Reading a minibinder's interface, one candidate at a time

The surface this binder covers belongs to a phosphoglycerate mutase family protein. It is a patch of helices and loops where aromatic and aliphatic side chains mingle with charged ones. The binder has 63 residues and two helices.

Target sequence: MYLSCPHYLPLCREAHTSPDHAWRPPMLGGMGAPERIFMIRHGQSAANADTSIYNRVPDYRIPLTDSGVEQARIAGEDLRRKLDGEQVCVYVSPYLRAYQTLEAMNLGPLIERVIEEPRLREQDWANFQIAGEIEDQKELRNLYGHFFYRFREGESGSDVYDRVSSFMETLYRHWQKPTYAPNTLLVTHGLTMRLFCMRWFHWTVEYFESLNNPDNAELRTLIKNDDGQYSLDVPFSQWVPREVDDSVLHAPRMRF

Starting binder: MRKLTKEEFEDTLRYMQRFYDRFVENADDGDYDPEEIEQFARYFERQKRLLIEHYEKQQEEQQ

Co-folded model of the target and the binder:
Amino acid sequence: MYLSCPHYLPLCREAHTSPDHAWRPPMLGGMGAPERIFMIRHGQSAANADTSIYNRVPDYRIPLTDSGVEQARIAGEDLRRKLDGEQVCVYVSPYLRAYQTLEAMNLGPLIERVIEEPRLREQDWANFQIAGEIEDQKELRNLYGHFFYRFREGESGSDVYDRVSSFMETLYRHWQKPTYAPNTLLVTHGLTMRLFCMRWFHWTVEYFESLNNPDNAELRTLIKNDDGQYSLDVPFSQWVPREVDDSVLHAPRMRF
Amino acid sequence: MRKLTKEEFEDTLRYMQRFYDRFVENADDGDYDPEEIEQFARYFERQKRLLIEHYEKQQEEQQ
């Protein structure tokens, strides 16, 4: 029998779960779920440091800075301590900066396998970006909202949400394999991390749109708790516009 | 304020509607509870209205 979203467990921190007649998705199998799912945003890229690089280099080829490599090395040391000898299955975005982040983390023998996963790539802004036009598009995105705004010839946040949903189905199947490691690592991008969590926890679009990116090379962890559900170790910070104290309207400021 | 091209407006509206239709159809399989579906529907209708109103106001100002 086909399930609409097998193995999906909506975990919302502090959210009310309806105990009465609410339908709940099937629980993950007891043997088919990792103890932890780590997600890391790539280290500082040349584009994070200077957006003019979009004029010269396609996004997927933009490399880490030296600082980005160092950030990734430090994150790798931290992850090795958290793993404490346990192995990890790695899924890495095909973008150069994600591969460089994984390489610099230097996880060595703790890696059971590495899978290149195109669904973990960043939102596509189109290959021919001009630095001045990036700011124009960001302004339009703030107006339309980060979830539905579609870059011309690129993707919207909702497109990324869809491919992350597809990827979760693949993860669920991989987790059923007896040889799968006790931990999963996703090496990916800021927007993709937030949308992965949005899909996993059933966050509202407004909440997703309120979130800042994690910092470069910042780790987030979904930790399996005793009841088999997962919780996020550290919440993402929320963007709060700085304004004079006159607003009593709680409509998201990303609109008009 | 940045101006929307007609193509950008029409593409955004079309893809928003496609996503919403798929979300509602898939939610019928019980993946989301009714409150979650309603919250998303309210967000969708609000964003659609704001997009249309912004574009129409922009077109009037170009007159």
């Amino acid at each position: 029998m086909y399930l609409s979203c097998p193995h999906y467990l909506p975990l919302c921190r502090e959210a009310h779960t309806s105990p009465d007649h609410a339908w709940r998705p099937p629980m993950l199998g007891g043997m088919g779920a990792p103890e932890r799912i780590f997600m890391i945003r790539h280290g500082q890229s040349a584009a994070n440091a200077d957006t003019s690089i979009y004029n010269r280099v396609p996004d997927y080829r933009i490399p880490l800075t030296d600082s980005g490599v160092e950030q990734a090395r430090i994150a790798g040391e931290d992850l090795r301590r958290k793993l404490d000898g346990e192995q990890v299955c790695v899924y890495v975005s095909p973008y150069l900066r994600a591969y460089q982040t994984l390489e610099a983390m230097n996880l060595g023998p703790l890696i059971e396998r590495v899978i290149e996963e195109p669904r973990l790539r960043e939102q596509d802004w189109a290959n021919f970006q001009i630095a001045g036009e990036i700011e124009d598009q960001k302004e339009l995105r703030n107006l339309y909202g980060h979830f539905f705004y579609r870059f011309r010839e690129g993707e919207s946040g909702s497109d990324v949400y869809d491919r992350v949903s597809s990827f979760m189905e693949t993860l669920y199947r991989h987790w059923q394999k007896p040889t799968y490691a006790p931990n999963t690592l996703l090496v990916t991008h800021g927007l993709t991390m937030r949308l992965f969590c949005m899909r996993w926890f059933h966050w509202t679009v407004e909440y997703f749109e309120s979130l800042n990116n994690p910092d470069n090379a910042e780790l987030r962890t979904l930790i399996k708790n005793d009841d088999g559900q997962y919780s996020l170790d550290v919440p993402f910070s929320q963007w709060v516009p700085r304004e004079v104290d006159d607003s009593v309207l709680h409509a998201p400021r990303m609109r008009f | 304020m940045r101006k929307l091209t007609k193509e950008e407006f029409e593409d955004t509206l079309r893809y928003m509607q496609r996503f919403y239709d798929r979300f509602v159809e898939n939610a019928d399989d019980g993946d989301y509870d009714p409150e979650e579906i309603e919250q998303f529907a309210r967000y969708f209708e609000r964003q659609k209205r704001l997009l249309i109103e912004h574009y129409e106001k922009q077109q009037e100002e170009q007159q």

All structures and binding changes here are computed by a model, and none is measured. Each candidate is made from and compared with the baseline, the best design so far. Replacements are always in the binder.

1. True or false: with E to Q at position 7 and Q to G at position 47, the binder no longer binds as well as the baseline. Prediction: true, it binds far less well. Binder Q47, in the second helix, hydrogen-bonds to the backbone of target Y144, whereas G47 holds nothing. Position 7 gains only a glancing touch on target R152, and the binder shifts. Glycine has no side chain and tends to loosen helices, so it is the likelier culprit, though the pair is tested together.

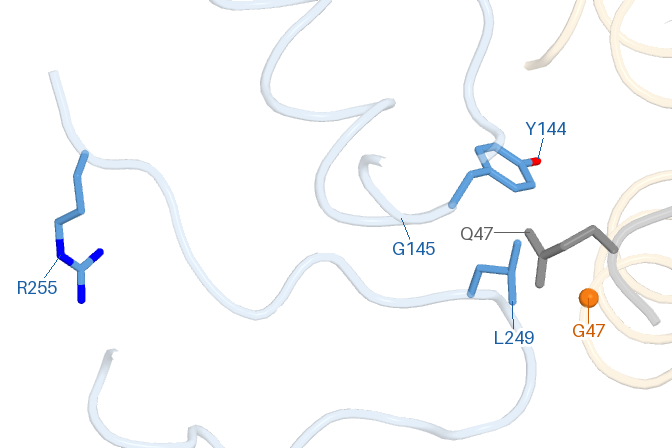
Q to G at position 47 near target Y144 and G145, with the old side chain gray, the new residue orange and the target's residues blue. The close-ups each come from a single predicted structure, whose polar contacts are dashed; only those that persist from model to model count as bonds in the text.

2. Do R to L at position 2 and H to Y at position 54 compromise binding? Prediction: no, they roughly match the baseline. In the binder's opening loop, position 2 keeps target D136 and trades L140 for Q137 and R152. Binder Y54 adds target L140 to the histidine's contact with L143, while binder L4 leaves target Y144. Gains and losses may cancel, and the baseline stays.

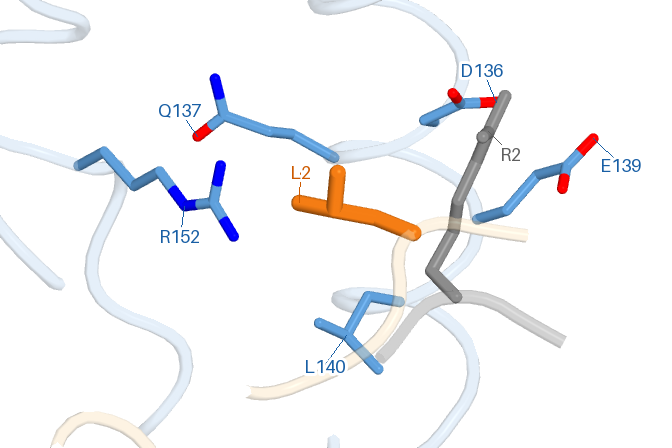
R to L at position 2, with target D136, Q137, L140 and R152.

3. What is your best estimate: do F to M at position 40 and L to V at position 50 strengthen, weaken or preserve binding? Prediction: they strengthen it. Both lie in the second helix. Binder M40 rests against target F147 and V205, as the phenylalanine does, and V50 meets target L143 and Y144, where the leucine has no lasting contact. Binder Y43 also reaches target F147. A flexible methionine and a shorter valine may let the helix settle onto this hydrophobic surface. Both are carried forward.

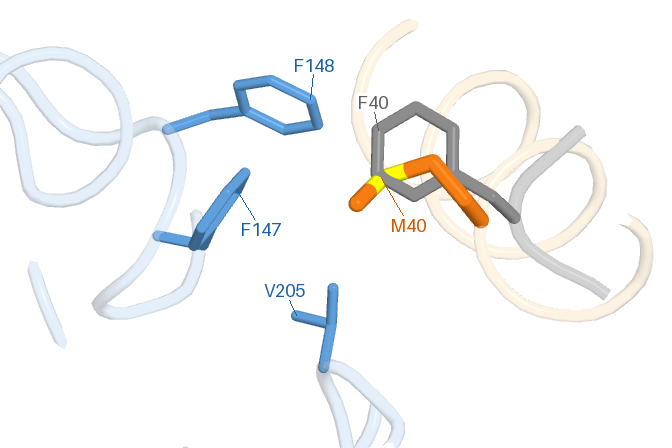
F to M at position 40, with target F147, F148 and V205.

4. True or false: R to M at position 22 with Q to E at position 39 would favor binding. Prediction: false; they strongly disfavor it. The model cannot place this candidate reliably, so only the baseline's contacts can guide us. There, binder R22 forms a salt bridge with target D162, and Q39 lies against target T204 and E206 while hydrogen-bonding to the V205 backbone. Methionine cannot form that salt bridge, and glutamate would bring a negative charge close to E206. Either could be responsible.

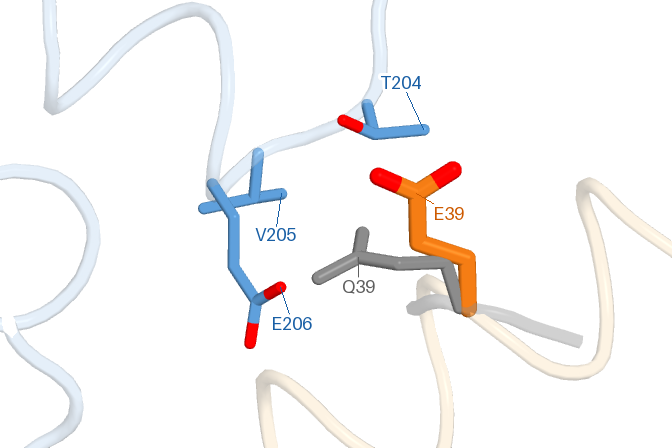
Q to E at position 39, laid onto the baseline's pose, with target T204, V205 and E206.

5. M to Y at position 16 with E to R at position 53: keep or toss? Prediction: toss; binding worsens sharply. Binder M16, in the first helix, leans on target F148. Y16 instead hydrogen-bonds to target N127, with the binder docked differently. Position 53 has no stable contact before or after, which suggests that the rigid, polar-tipped tyrosine fits poorly in methionine's place.

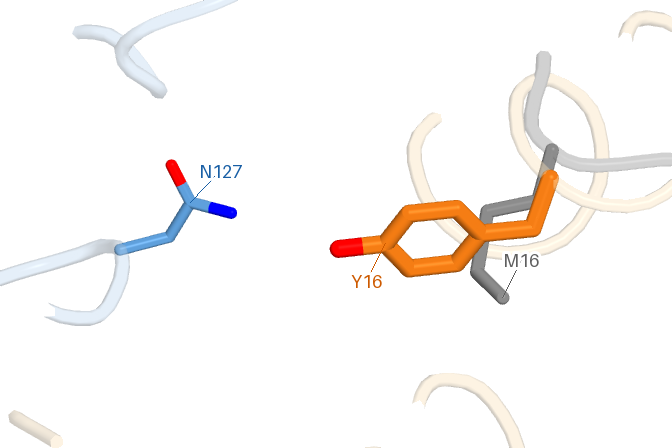
M to Y at position 16 near target N127, with the old binder laid onto the new pose.

6. How does binding shift, if at all, with Y to W at position 43? Prediction: it shifts far downward. Binder Y43 nestles among target F147, F148, V205 and E209, and hydrogen-bonds to E209. With tryptophan, no dependable pose emerges. This replacement stands alone, so the loss belongs to it; the larger double ring probably does not fit the site.

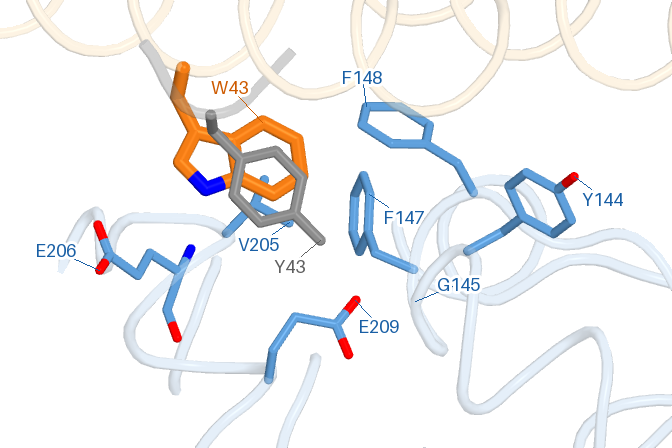
Y to W at position 43, with target F147, F148, V205 and E209.

7. True or false: with E to D at position 8 and Y to W at position 43, the binder falls short of the baseline. Prediction: true, by a wide margin. Again the placement is uncertain. Binder E8 forms a salt bridge with target R152, which the shorter aspartate might miss. But W43 already causes a large predicted loss alone, so we learn little about position 8.

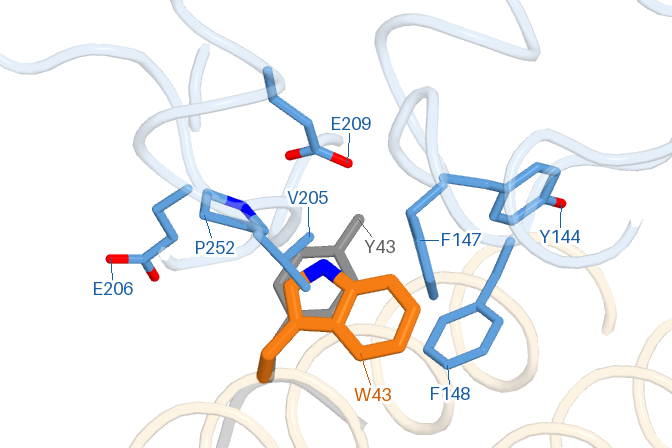
Y to W at position 43, laid onto the baseline's pose, with target F147, F148, V205 and E209.

8. Does Q to S at position 39 compromise binding? Prediction: no, it is an improvement. Binder S39 keeps the contact with target T204 and replaces glutamine's hydrogen bond to the V205 backbone with bonds to the backbone and side chain of E206. As the binder shifts, its E35 meets target T204 and its R42 forms a salt bridge with target E206. A small hydroxyl side chain plausibly lets the helix approach more closely. S39 joins the baseline.

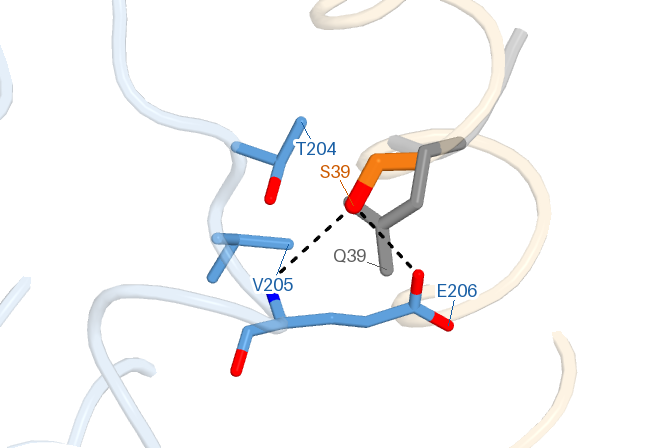
Q to S at position 39, with target T204, V205 and E206.

9. Would you expect M to I at position 1 and Y to W at position 32 to strengthen, weaken or preserve binding? Prediction: they weaken it. Binder I1 keeps target L140 but gives up E139. In the loop between the helices, W32 retains the contact with target R199 and adds a hydrogen bond to target Y161. Elsewhere, binder R2 gains target L140, but S39 loses its bond to the target's E206 backbone. A bulkier loop may disturb the neighboring helix, though neither replacement is isolated.

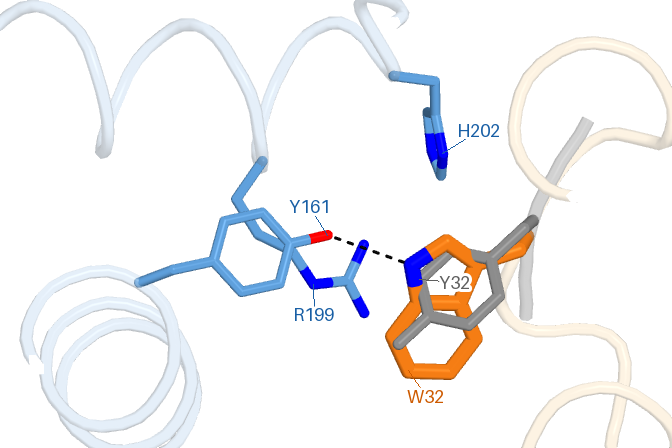
Y to W at position 32, with target Y161, R199 and H202.

10. True or false: Y to H at position 32 with Q to A at position 47 would favor binding. Prediction: true. Binder H32 only grazes target Y161, R199 and H202, where tyrosine leans on R199. A47 gives up hydrogen bonds to the target's L143 and Y144 backbone and sits against F148. In the shifted pose, the backbone of binder R2 and K3 bonds to target R152, and S39 bonds to the target's V205 backbone. The side-chain bonds from binder S39 to target E206 and from Y43 to target E209 disappear. Glutamine's hydrogen bonds thus look dispensable; unlike glycine, alanine supports a helix and offers a methyl group. Both replacements are kept.

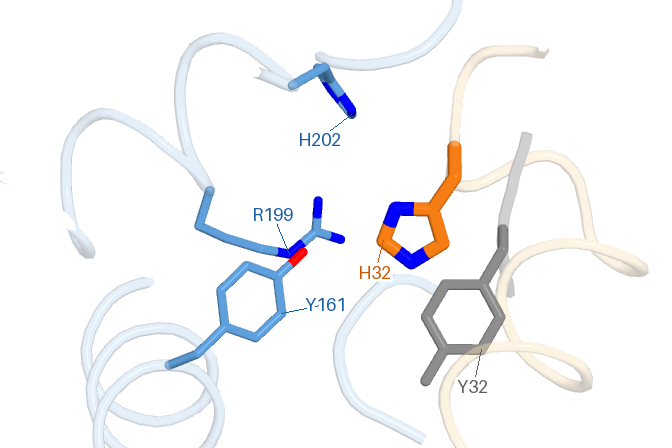
Y to H at position 32, with target Y161, R199 and H202.

11. D to L at position 31 with E to D at position 36: keep or toss? Prediction: toss; binding is much worse. Position 31 merely skims the target either way. Binder E36 hydrogen-bonds to target H202, while D36 touches it without that bond. Binder D33 also loses H202, and K3 loses its backbone bond to target R152. Aspartate may simply be too short here, although a contribution from L31 cannot be excluded.

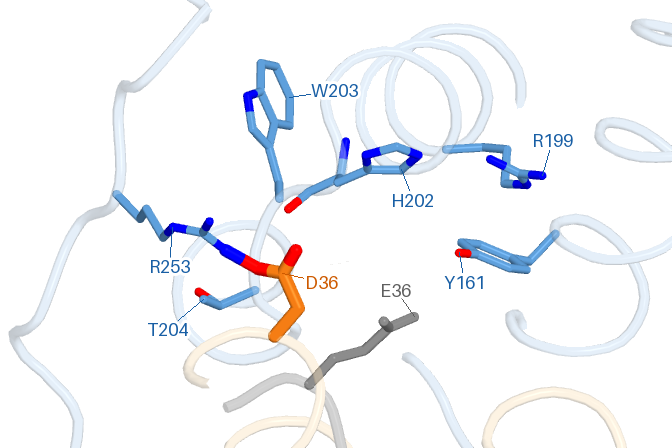
E to D at position 36, with target H202, W203 and T204.

12. How does binding shift with Y to K at position 15, D to F at position 31, D to P at position 33 and L to H at position 51? Prediction: it shifts upward. Binder H51 keeps leucine's contact with target Y144 and adds a hydrogen bond to it, while H54 loses its own. P33 stays against target H202, binder H32 settles there too, and F31 only brushes it. Proline may stiffen this loop. Binder K15 still lies along target R150 despite their like charges, so its contacts offer no reason for the gain. All four go forward, and none can claim the credit alone.

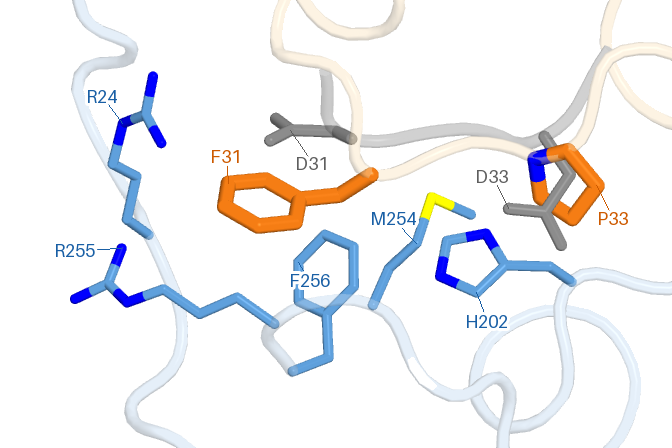
D to F at position 31 and D to P at position 33 near target H202, with the old binder laid onto the new pose.

13. True or false: with L to Y at position 4, R to K at position 22, D to N at position 28 and H to F at position 32, the binder no longer binds as well. Prediction: false; it binds about as well. Binder Y4 still touches target R152, K22 keeps the salt bridge with target D162, and F32 stays against target H202. Position 28 remains uninvolved. Each contact survives, which probably explains the tie, and the baseline stands.

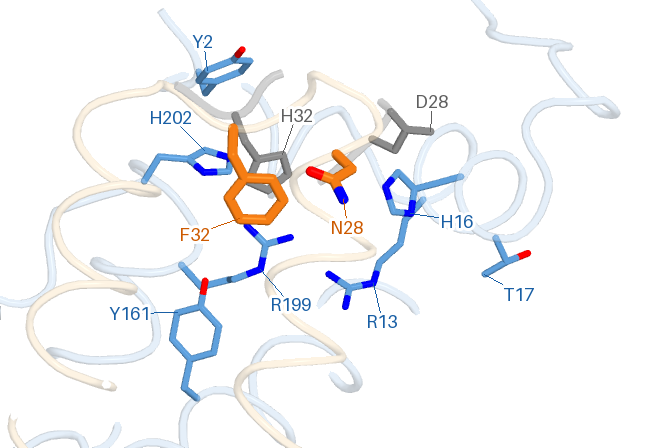
H to F at position 32 and D to N at position 28, with target Y161, R199 and H202.

14. Does T to E at position 12 compromise binding? Prediction: no, it is roughly level with the baseline. Binder T12 hardly reaches target R150, whereas E12 forms a salt bridge with it. However, binder E8 loses its salt bridge with target R152, and M16 moves from target F148 to Y144. One charge pair seems to be traded for another, and E12 is not kept.

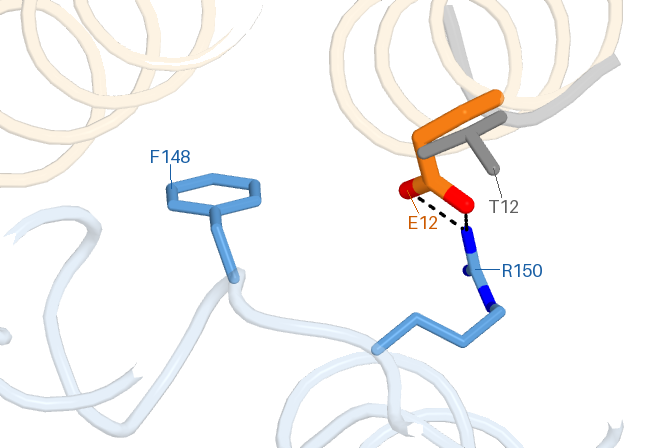
T to E at position 12 near target F148 and R150, with the old binder laid onto the new pose.

15. By your best estimate, does H to Y at position 54 strengthen, weaken or preserve binding? Prediction: it more or less preserves it. Either ring rests on target L140, and the shifted pose loses the salt bridge between binder E8 and target R152. As in candidate 2, tyrosine brings no evident advantage, so H54 stays.

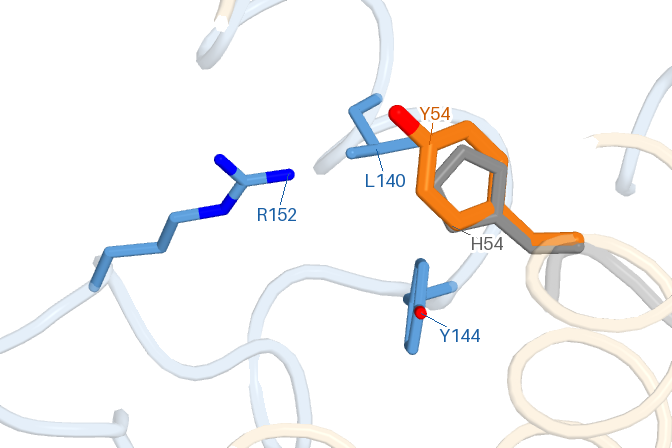
H to Y at position 54 near target L140, Y144 and R152, with the old binder laid onto the new pose.

The best design is candidate 12, which carries K15, F31, H32, P33, S39, M40, A47, V50 and H51. It is predicted to bind far better than the starting binder, with a confidently modelled interface.

Final binder: MRKLTKEEFEDTLRKMQRFYDRFVENADDGFHPPEEIESMARYFERAKRVHIEHYEKQQEEQQ

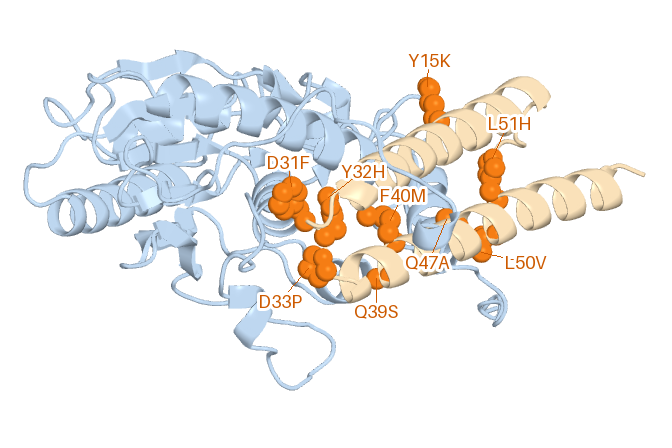
The final complex, with the target pale blue, the binder pale orange and the side chains that differ from the start as orange spheres.

What does this target want? The predictions favor a closely fitted hydrophobic center over target F147, F148 and V205, supplied by binder M16, F19, M40, Y43, F44 and A47. F19 and F44 are never varied, so their case rests on contacts alone. Beside that center, the predictions favor a small hydroxyl side chain at position 39, the clearest single gain, and designs with V50 and H51 against target Y144.

At the edges, the favored designs keep a positive charge at position 22 for target D162, a glutamate at position 36 that reaches target H202, and an opening loop whose backbone meets target R152. Positions 12 and 54 look more forgiving.

The predictions argue most directly against tryptophan at binder position 43. On the evidence of paired replacements, they also discourage tyrosine at 16, methionine at 22, tryptophan at 32, aspartate at 36, glutamate at 39 and glycine at 47. An added hydrogen bond or salt bridge does not ensure a predicted gain, since the binder can shift and surrender a contact elsewhere.